Researcher: The target is a bacterial winged helix-turn-helix domain-containing protein: MTDTIGQSAGKIWQFLNDNGATSVSKISTETGLNKNDVQRALGWLAREDKISIELKNGRTESISLIE

The starting antibody Fv, numbered sequentially along each chain, is: VH: QVQLVQSGAEVKKPGASVKVSCKGSGYTDLFVLYHWVRQAPGQRLEWIGTILRIDGEAKYNQKFKGRVTLTVDISASTAYMELSSLRSEDTAVYYCARERARYALDIWGQGTLVTVSS VL: DVVMTQSPLSLPVTPGEPASISCRSSQSLLFSNGISLLNWYLQKPGQSPQLLIYGASNRFSGVPDRFSGSGSGTDFTLKISRVEAEDVGVYYCMQSLKTPYTFGQGTKVEIK

Structure prediction before any mutation:
Amino acid sequence: MTDTIGQSAGKIWQFLNDNGATSVSKISTETGLNKNDVQRALGWLAREDKISIELKNGRTESISLIE
Amino acid sequence: QVQLVQSGAEVKKPGASVKVSCKGSGYTDLFVLYHWVRQAPGQRLEWIGTILRIDGEAKYNQKFKGRVTLTVDISASTAYMELSSLRSEDTAVYYCARERARYALDIWGQGTLVTVSS
Amino acid sequence: DVVMTQSPLSLPVTPGEPASISCRSSQSLLFSNGISLLNWYLQKPGQSPQLLIYGASNRFSGVPDRFSGSGSGTDFTLKISRVEAEDVGVYYCMQSLKTPYTFGQGTKVEIK
């Protein structure tokens, strides 16, 4: 069974709302979503201006919600 | 202007169910939580549960688990709370309210009085 | 559940006086971003609650600057620098860190 991108985005949004800034790997582990689904959903959340992505040395370190 | 408009007052008998609607207007955001809160006469506000609009996933106050069901109709911008097996102590004003990303409950509906009496 | 305790429960005031309301939580409300998820509401007579303060100290849009919030962790205060007649009603603190969200008992502010 495959979650829709909207369902995956909802899971990630709720996880971030509950837990705060979190790494991509922890998002994948804790939501149970595979890495491809996480990346597509993060792309949608970023397009909707719902997340902030903190980079270190050009690599994603942390994902957090913005309002 | 964002608004939440609730359905009208209800009078019910013990053992019945009630379904309250909460229609949102003035926004298109899919990442909002609809919350339900009640206030019995002379009592503090009591949180019932929340539902995320985009995926319809709900969390409930354990006190109400098994008697409350939250649903959302995305296309109608409407959230619903259904409370079953009503008792006299369920008499209260029921509010819906909105949360965006860790903001508190920033927009509230006008409230719906539910009266449970024989 | 997180228990929220307000004091005083009744606060008669003369217009123009300052007012101060305390809220204490049974556990820390500190979120991972350093913000305490403590919120203040006013319920005016016959009305729905309205948000005044979120994140312990942030004034919600349209709320007069005579309202201010302070505190962190477990101890919080709402202050009204000069109470006006339209400020009467019941003030509630609420925590939004953990479900179920929980409210204090309320503080009834009224003109004496």

Modeller: Every structure and effect on binding here is computed, not measured.

Researcher: What does heavy-chain E99->D do? The glutamate, in CDR-H3, grazes target N17.

Modeller: The modelled interaction gets weaker. No reliable pose emerges, though the shorter side chain may hold its charge in a less suitable place.

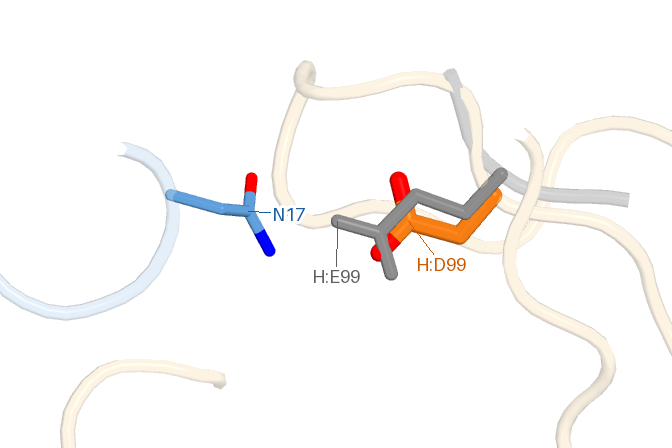
Heavy-chain E99->D near target N17, with the old side chain gray, the new one orange and target residues blue. The close-ups each come from a single predicted structure, whose polar contacts are dashed; only those that persist from model to model count as bonds in the text.

Researcher: Heavy-chain F31, in CDR-H1, rests against target A9, W13, L45 and K50. What about F31->L?

Modeller: It ranks lower. Its placement is uncertain, but leucine probably fills this largely hydrophobic patch less well than a ring.

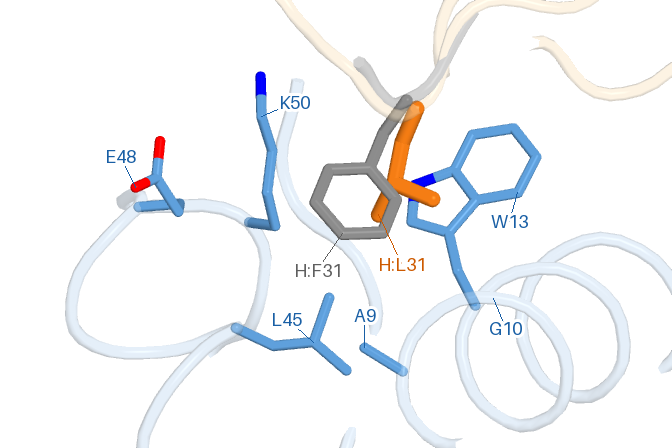
Heavy-chain F31->L overlaid on the baseline pose, with target A9, W13, L45 and K50.

Researcher: And light-chain F31->E? That CDR-L1 ring lies along target D18, N19 and G20.

Modeller: A large predicted loss, with no dependable pose. Glutamate likely sacrifices the packing while bringing a negative charge toward target D18.

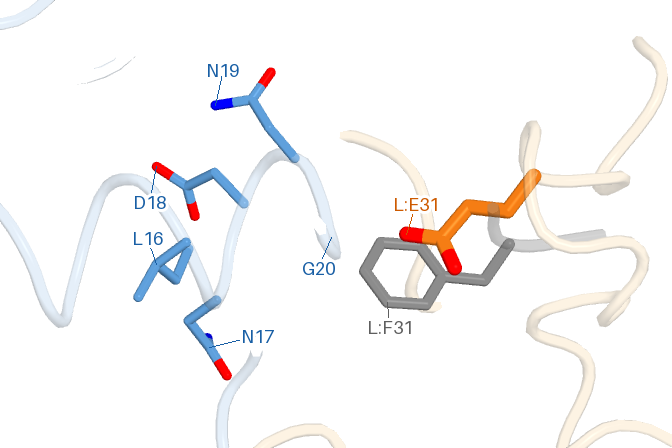
Light-chain F31->E beside target D18, N19 and G20.

Researcher: Heavy-chain A101, in CDR-H3, touches target L65. How does A101->N fare?

Modeller: It ranks about level, so alanine stays. Asparagine only brushes target N17, I66 and E67, apparently trading one modest contact for others.

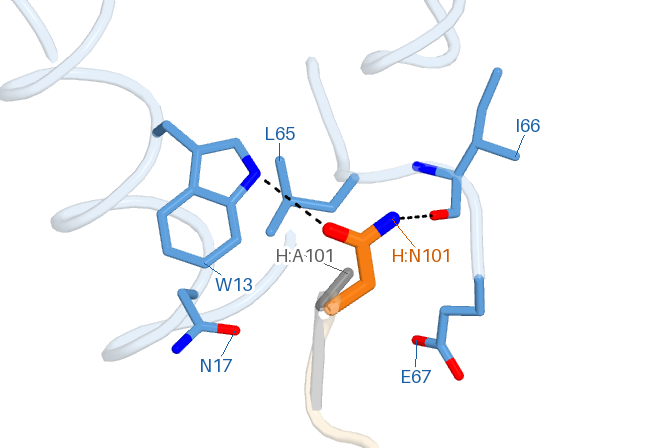
Heavy-chain A101->N with target N17, L65, I66 and E67.

Researcher: Heavy-chain K59, in CDR-H2, forms a salt bridge with target D18. What happens with K59->S?

Modeller: The modelled interaction gets much weaker, and the pose is unresolved. Serine is short and neutral, so losing the charge pair is the likely cause.

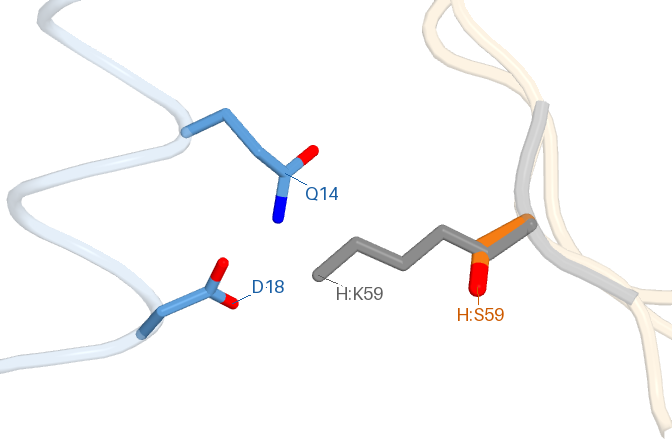
Heavy-chain K59->S overlaid on the baseline pose, with target Q14 and D18.

Researcher: Back at the alanine against target L65, what about heavy-chain A101->F?

Modeller: That mutant ranks lower. Its geometry is uncertain, but there may be too little room for a ring.

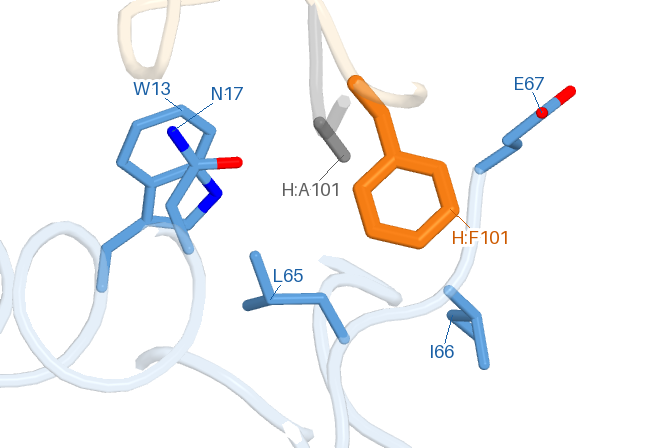
Heavy-chain A101->F with target W13, N17, L65 and E67.

Researcher: Heavy-chain L33, in CDR-H1, leans on target W13. What does L33->S give?

Modeller: A large predicted loss, without a trustworthy pose. A small polar side chain presumably leaves part of the tryptophan's broad hydrophobic surface uncovered.

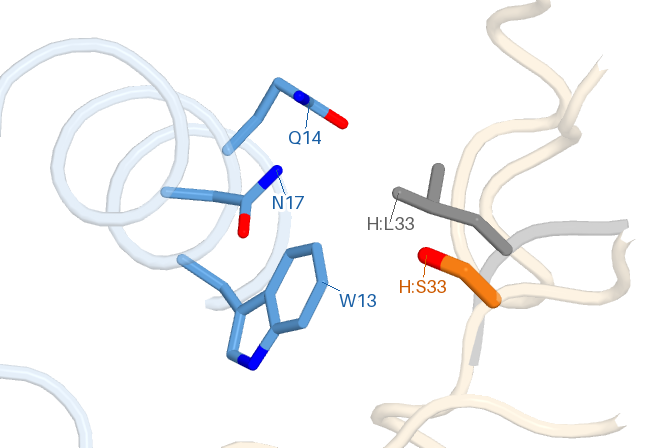
Heavy-chain L33->S beside target W13, Q14 and N17.

Researcher: What about heavy-chain E99->H, at the glutamate skimming target N17?

Modeller: The ranking hardly moves, and the edit is not kept. Histidine also skims N17, while two hydrogen bonds disappear: heavy-chain R102's backbone to target N17, and heavy-chain Y103 to target E67. Removing the negative charge might offset those losses.

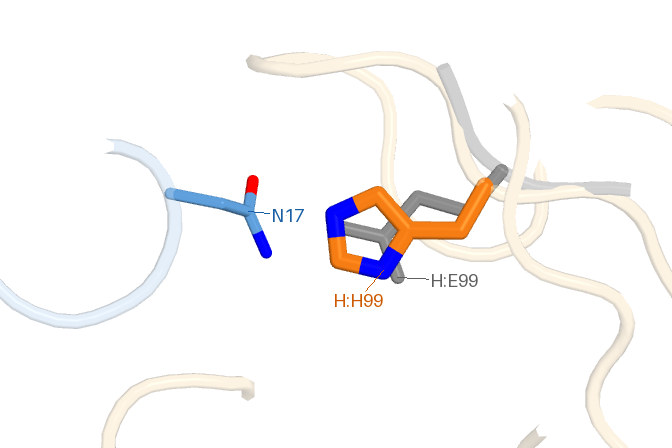
Heavy-chain E99->H near target N17.

Researcher: Heavy-chain V32, in CDR-H1, has no lasting contact with the target. Does V32->T matter?

Modeller: The modelled interaction weakens, and no clear pose emerges. Contacts don't explain this; valine may support the loop between heavy-chain F31 and L33.

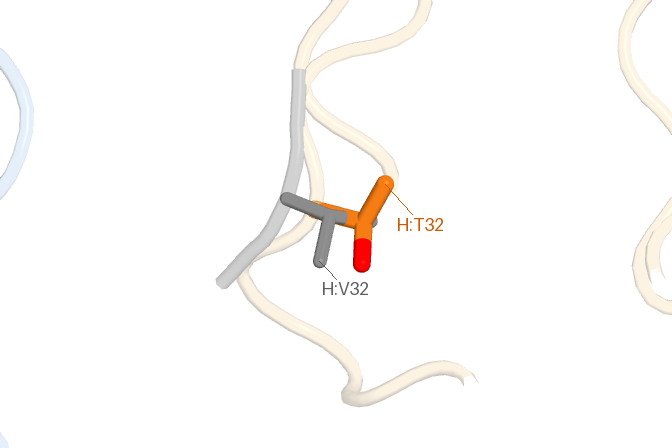
Heavy-chain V32->T overlaid on the baseline pose.

Researcher: And heavy-chain E99->Q, again replacing the glutamate that grazes target N17?

Modeller: A predicted gain, and this mutant becomes the baseline. Glutamine still only grazes N17, and heavy-chain Y103 loses its hydrogen bond to target E67, so the contacts don't account for it. Perhaps the site prefers a neutral group with glutamate's reach, which neither aspartate nor histidine matches.

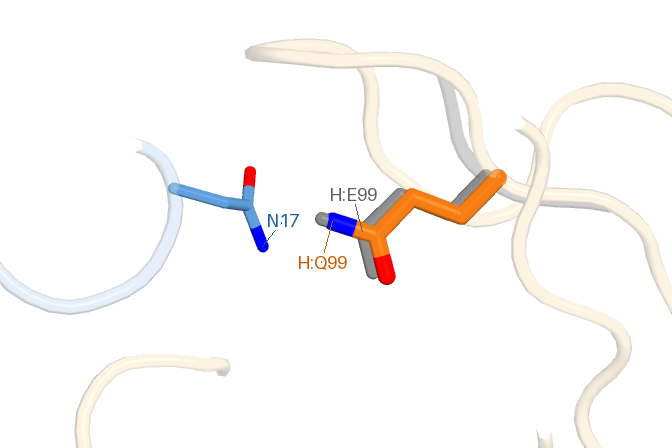
Heavy-chain E99->Q near target N17.

Researcher: Heavy-chain D29, in CDR-H1, makes a salt bridge to target K50. How does D29->N compare?

Modeller: It ranks below the baseline. Asparagine makes only faint contact with K50. Since its shape resembles aspartate's, the charge is probably what counts.

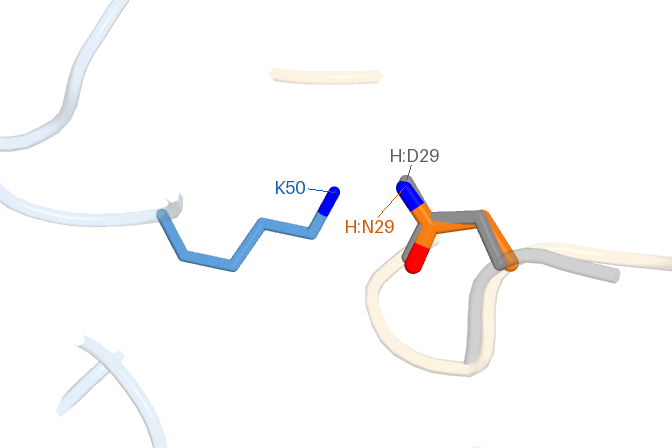
Heavy-chain D29->N beside target K50.

Researcher: Heavy-chain D55, in CDR-H2, just reaches target Q7, G10 and K11. What about D55->Y?

Modeller: The prediction is essentially unchanged, so aspartate stays. Tyrosine settles against those same helix residues, but the added packing may only compensate for a lost attraction to K11.

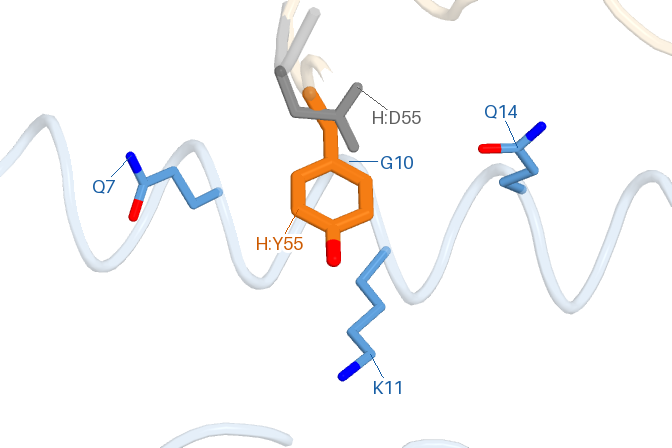
Heavy-chain D55->Y with target Q7, G10, K11 and Q14.

Researcher: What does heavy-chain F31->L do on this baseline, where the ring still meets target A9, W13, L45 and K50?

Modeller: It ranks far lower, with no settled pose. As before, hydrophobicity alone seems insufficient without the ring's size and flat face.

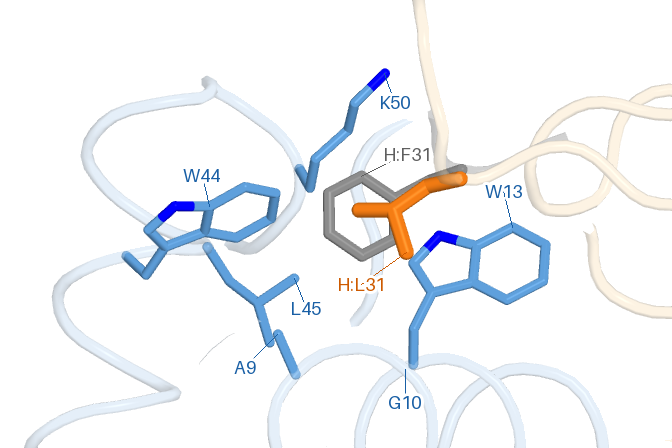
Heavy-chain F31->L among target A9, W13, W44, L45 and K50.

Researcher: Heavy-chain Y103, in CDR-H3, now simply rests against target E67. What follows from Y103->H?

Modeller: The modelled interaction gets much stronger, making this the baseline. Histidine hydrogen-bonds to both the backbone and side chain of target N17. Heavy-chain Q99 also gains a hydrogen bond to N17, and heavy-chain F31 adds packing against target E48. The smaller ring, whose nitrogens can donate or accept hydrogen bonds, plausibly lets a polar network form around N17.

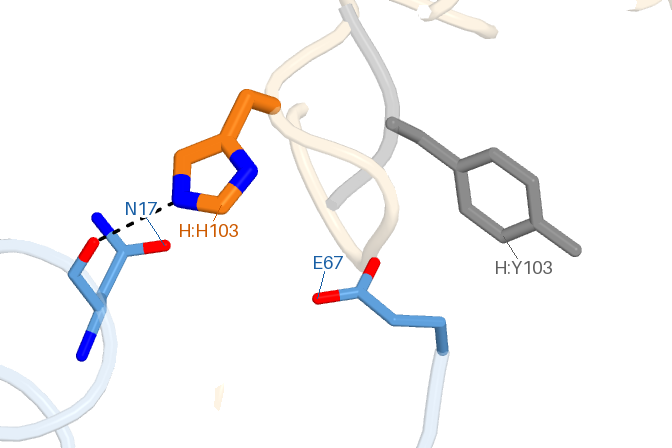
Heavy-chain Y103->H with target N17 and E67.

Researcher: In this baseline, neighbouring heavy-chain R102 lies against target E67 and hydrogen-bonds to it through its own backbone. What about R102->I?

Modeller: A predicted loss. Isoleucine keeps both contacts. Heavy-chain A101 gains a backbone hydrogen bond to target E67 and heavy-chain H103 packs against target N17, while heavy-chain F31 loses target E48. Arginine's positive charge near E67 may matter more than the added contacts.

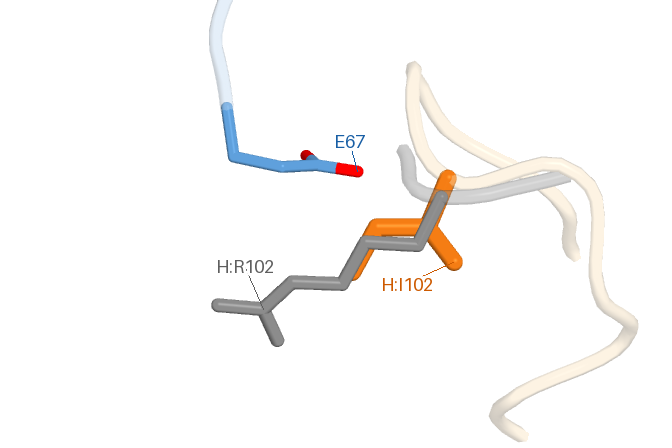
Heavy-chain R102->I beside target E67.

Researcher: And heavy-chain R102->P, at that same contact with target E67?

Modeller: This mutant ranks far lower and cannot be placed reliably. Proline lacks both the charge and a backbone NH, and its rigidity may distort the loop.

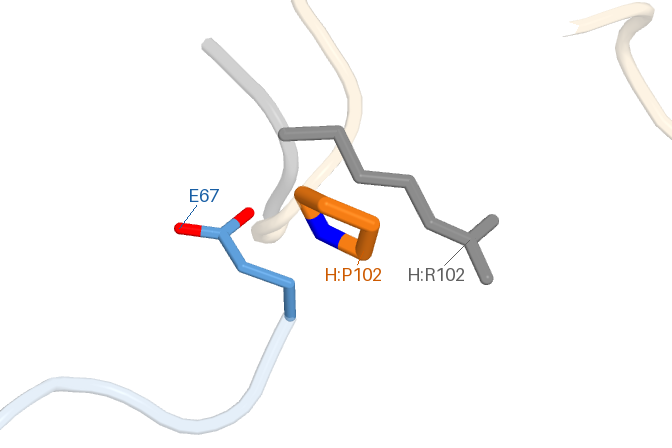
Heavy-chain R102->P overlaid on the baseline pose, with target E67.

Researcher: Light-chain F31 still covers target D18, N19 and G20. What does F31->N do?

Modeller: The modelled interaction becomes far weaker. Asparagine holds no persistent target contact, heavy-chain H103 loses a hydrogen bond to target N17, and heavy-chain F31 loses target E48. Neutral asparagine and charged glutamate both fare badly, which points to the missing ring as the shared cause.

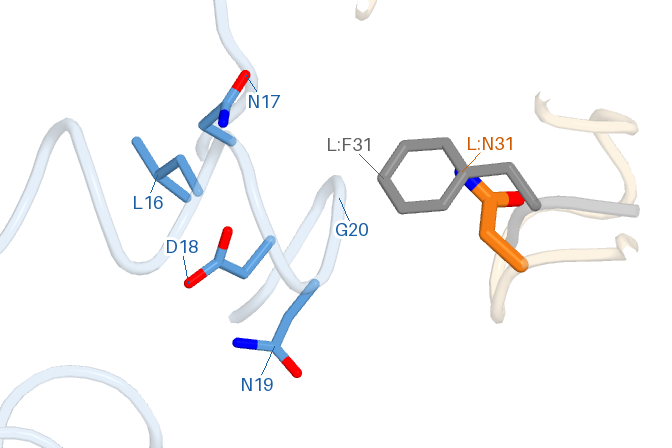
Light-chain F31->N with target N17, D18, N19 and G20.

Researcher: Which design ranks highest overall?

Modeller: The one carrying heavy-chain E99->Q and Y103->H. It ranks far above the start, and its interface is predicted with confidence: VH: QVQLVQSGAEVKKPGASVKVSCKGSGYTDLFVLYHWVRQAPGQRLEWIGTILRIDGEAKYNQKFKGRVTLTVDISASTAYMELSSLRSEDTAVYYCARQRARHALDIWGQGTLVTVSS VL: DVVMTQSPLSLPVTPGEPASISCRSSQSLLFSNGISLLNWYLQKPGQSPQLLIYGASNRFSGVPDRFSGSGSGTDFTLKISRVEAEDVGVYYCMQSLKTPYTFGQGTKVEIK

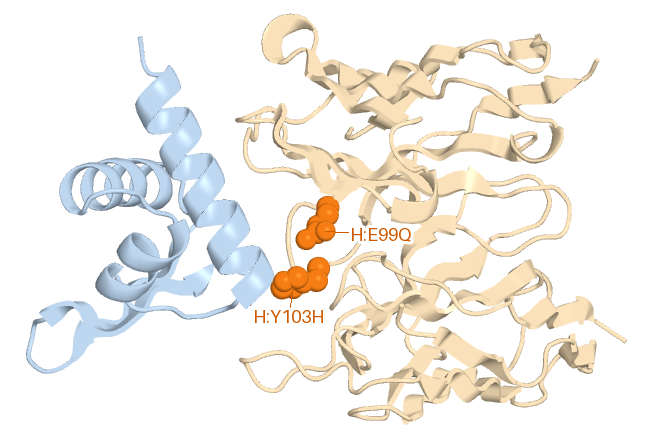
The final complex, with the target pale blue, the binder pale orange, and heavy-chain Q99 and H103 as orange spheres.

Researcher: So what does this target want from a binder?

Modeller: The predictions favor hydrophobic cover around target W13, from an aromatic ring at heavy-chain 31 and leucine at heavy-chain 33, with the untested heavy-chain L52 alongside. They favor another ring at light-chain 31, over target D18 to G20, and complementary charges: heavy-chain D29 for target K50, and heavy-chain K59 for target D18.

In CDR-H3, they favor hydrogen-bonding partners for target N17, namely glutamine at heavy-chain 99 and histidine at 103, with arginine at 102 beside target E67.

They disfavor replacing either phenylalanine with the non-aromatic residues tried, neutralizing the salt bridges, making heavy-chain 32 or 33 polar, and putting phenylalanine at heavy-chain 101 or proline at 102. Extra contact alone, as with tyrosine at heavy-chain 55, need not bring a predicted gain.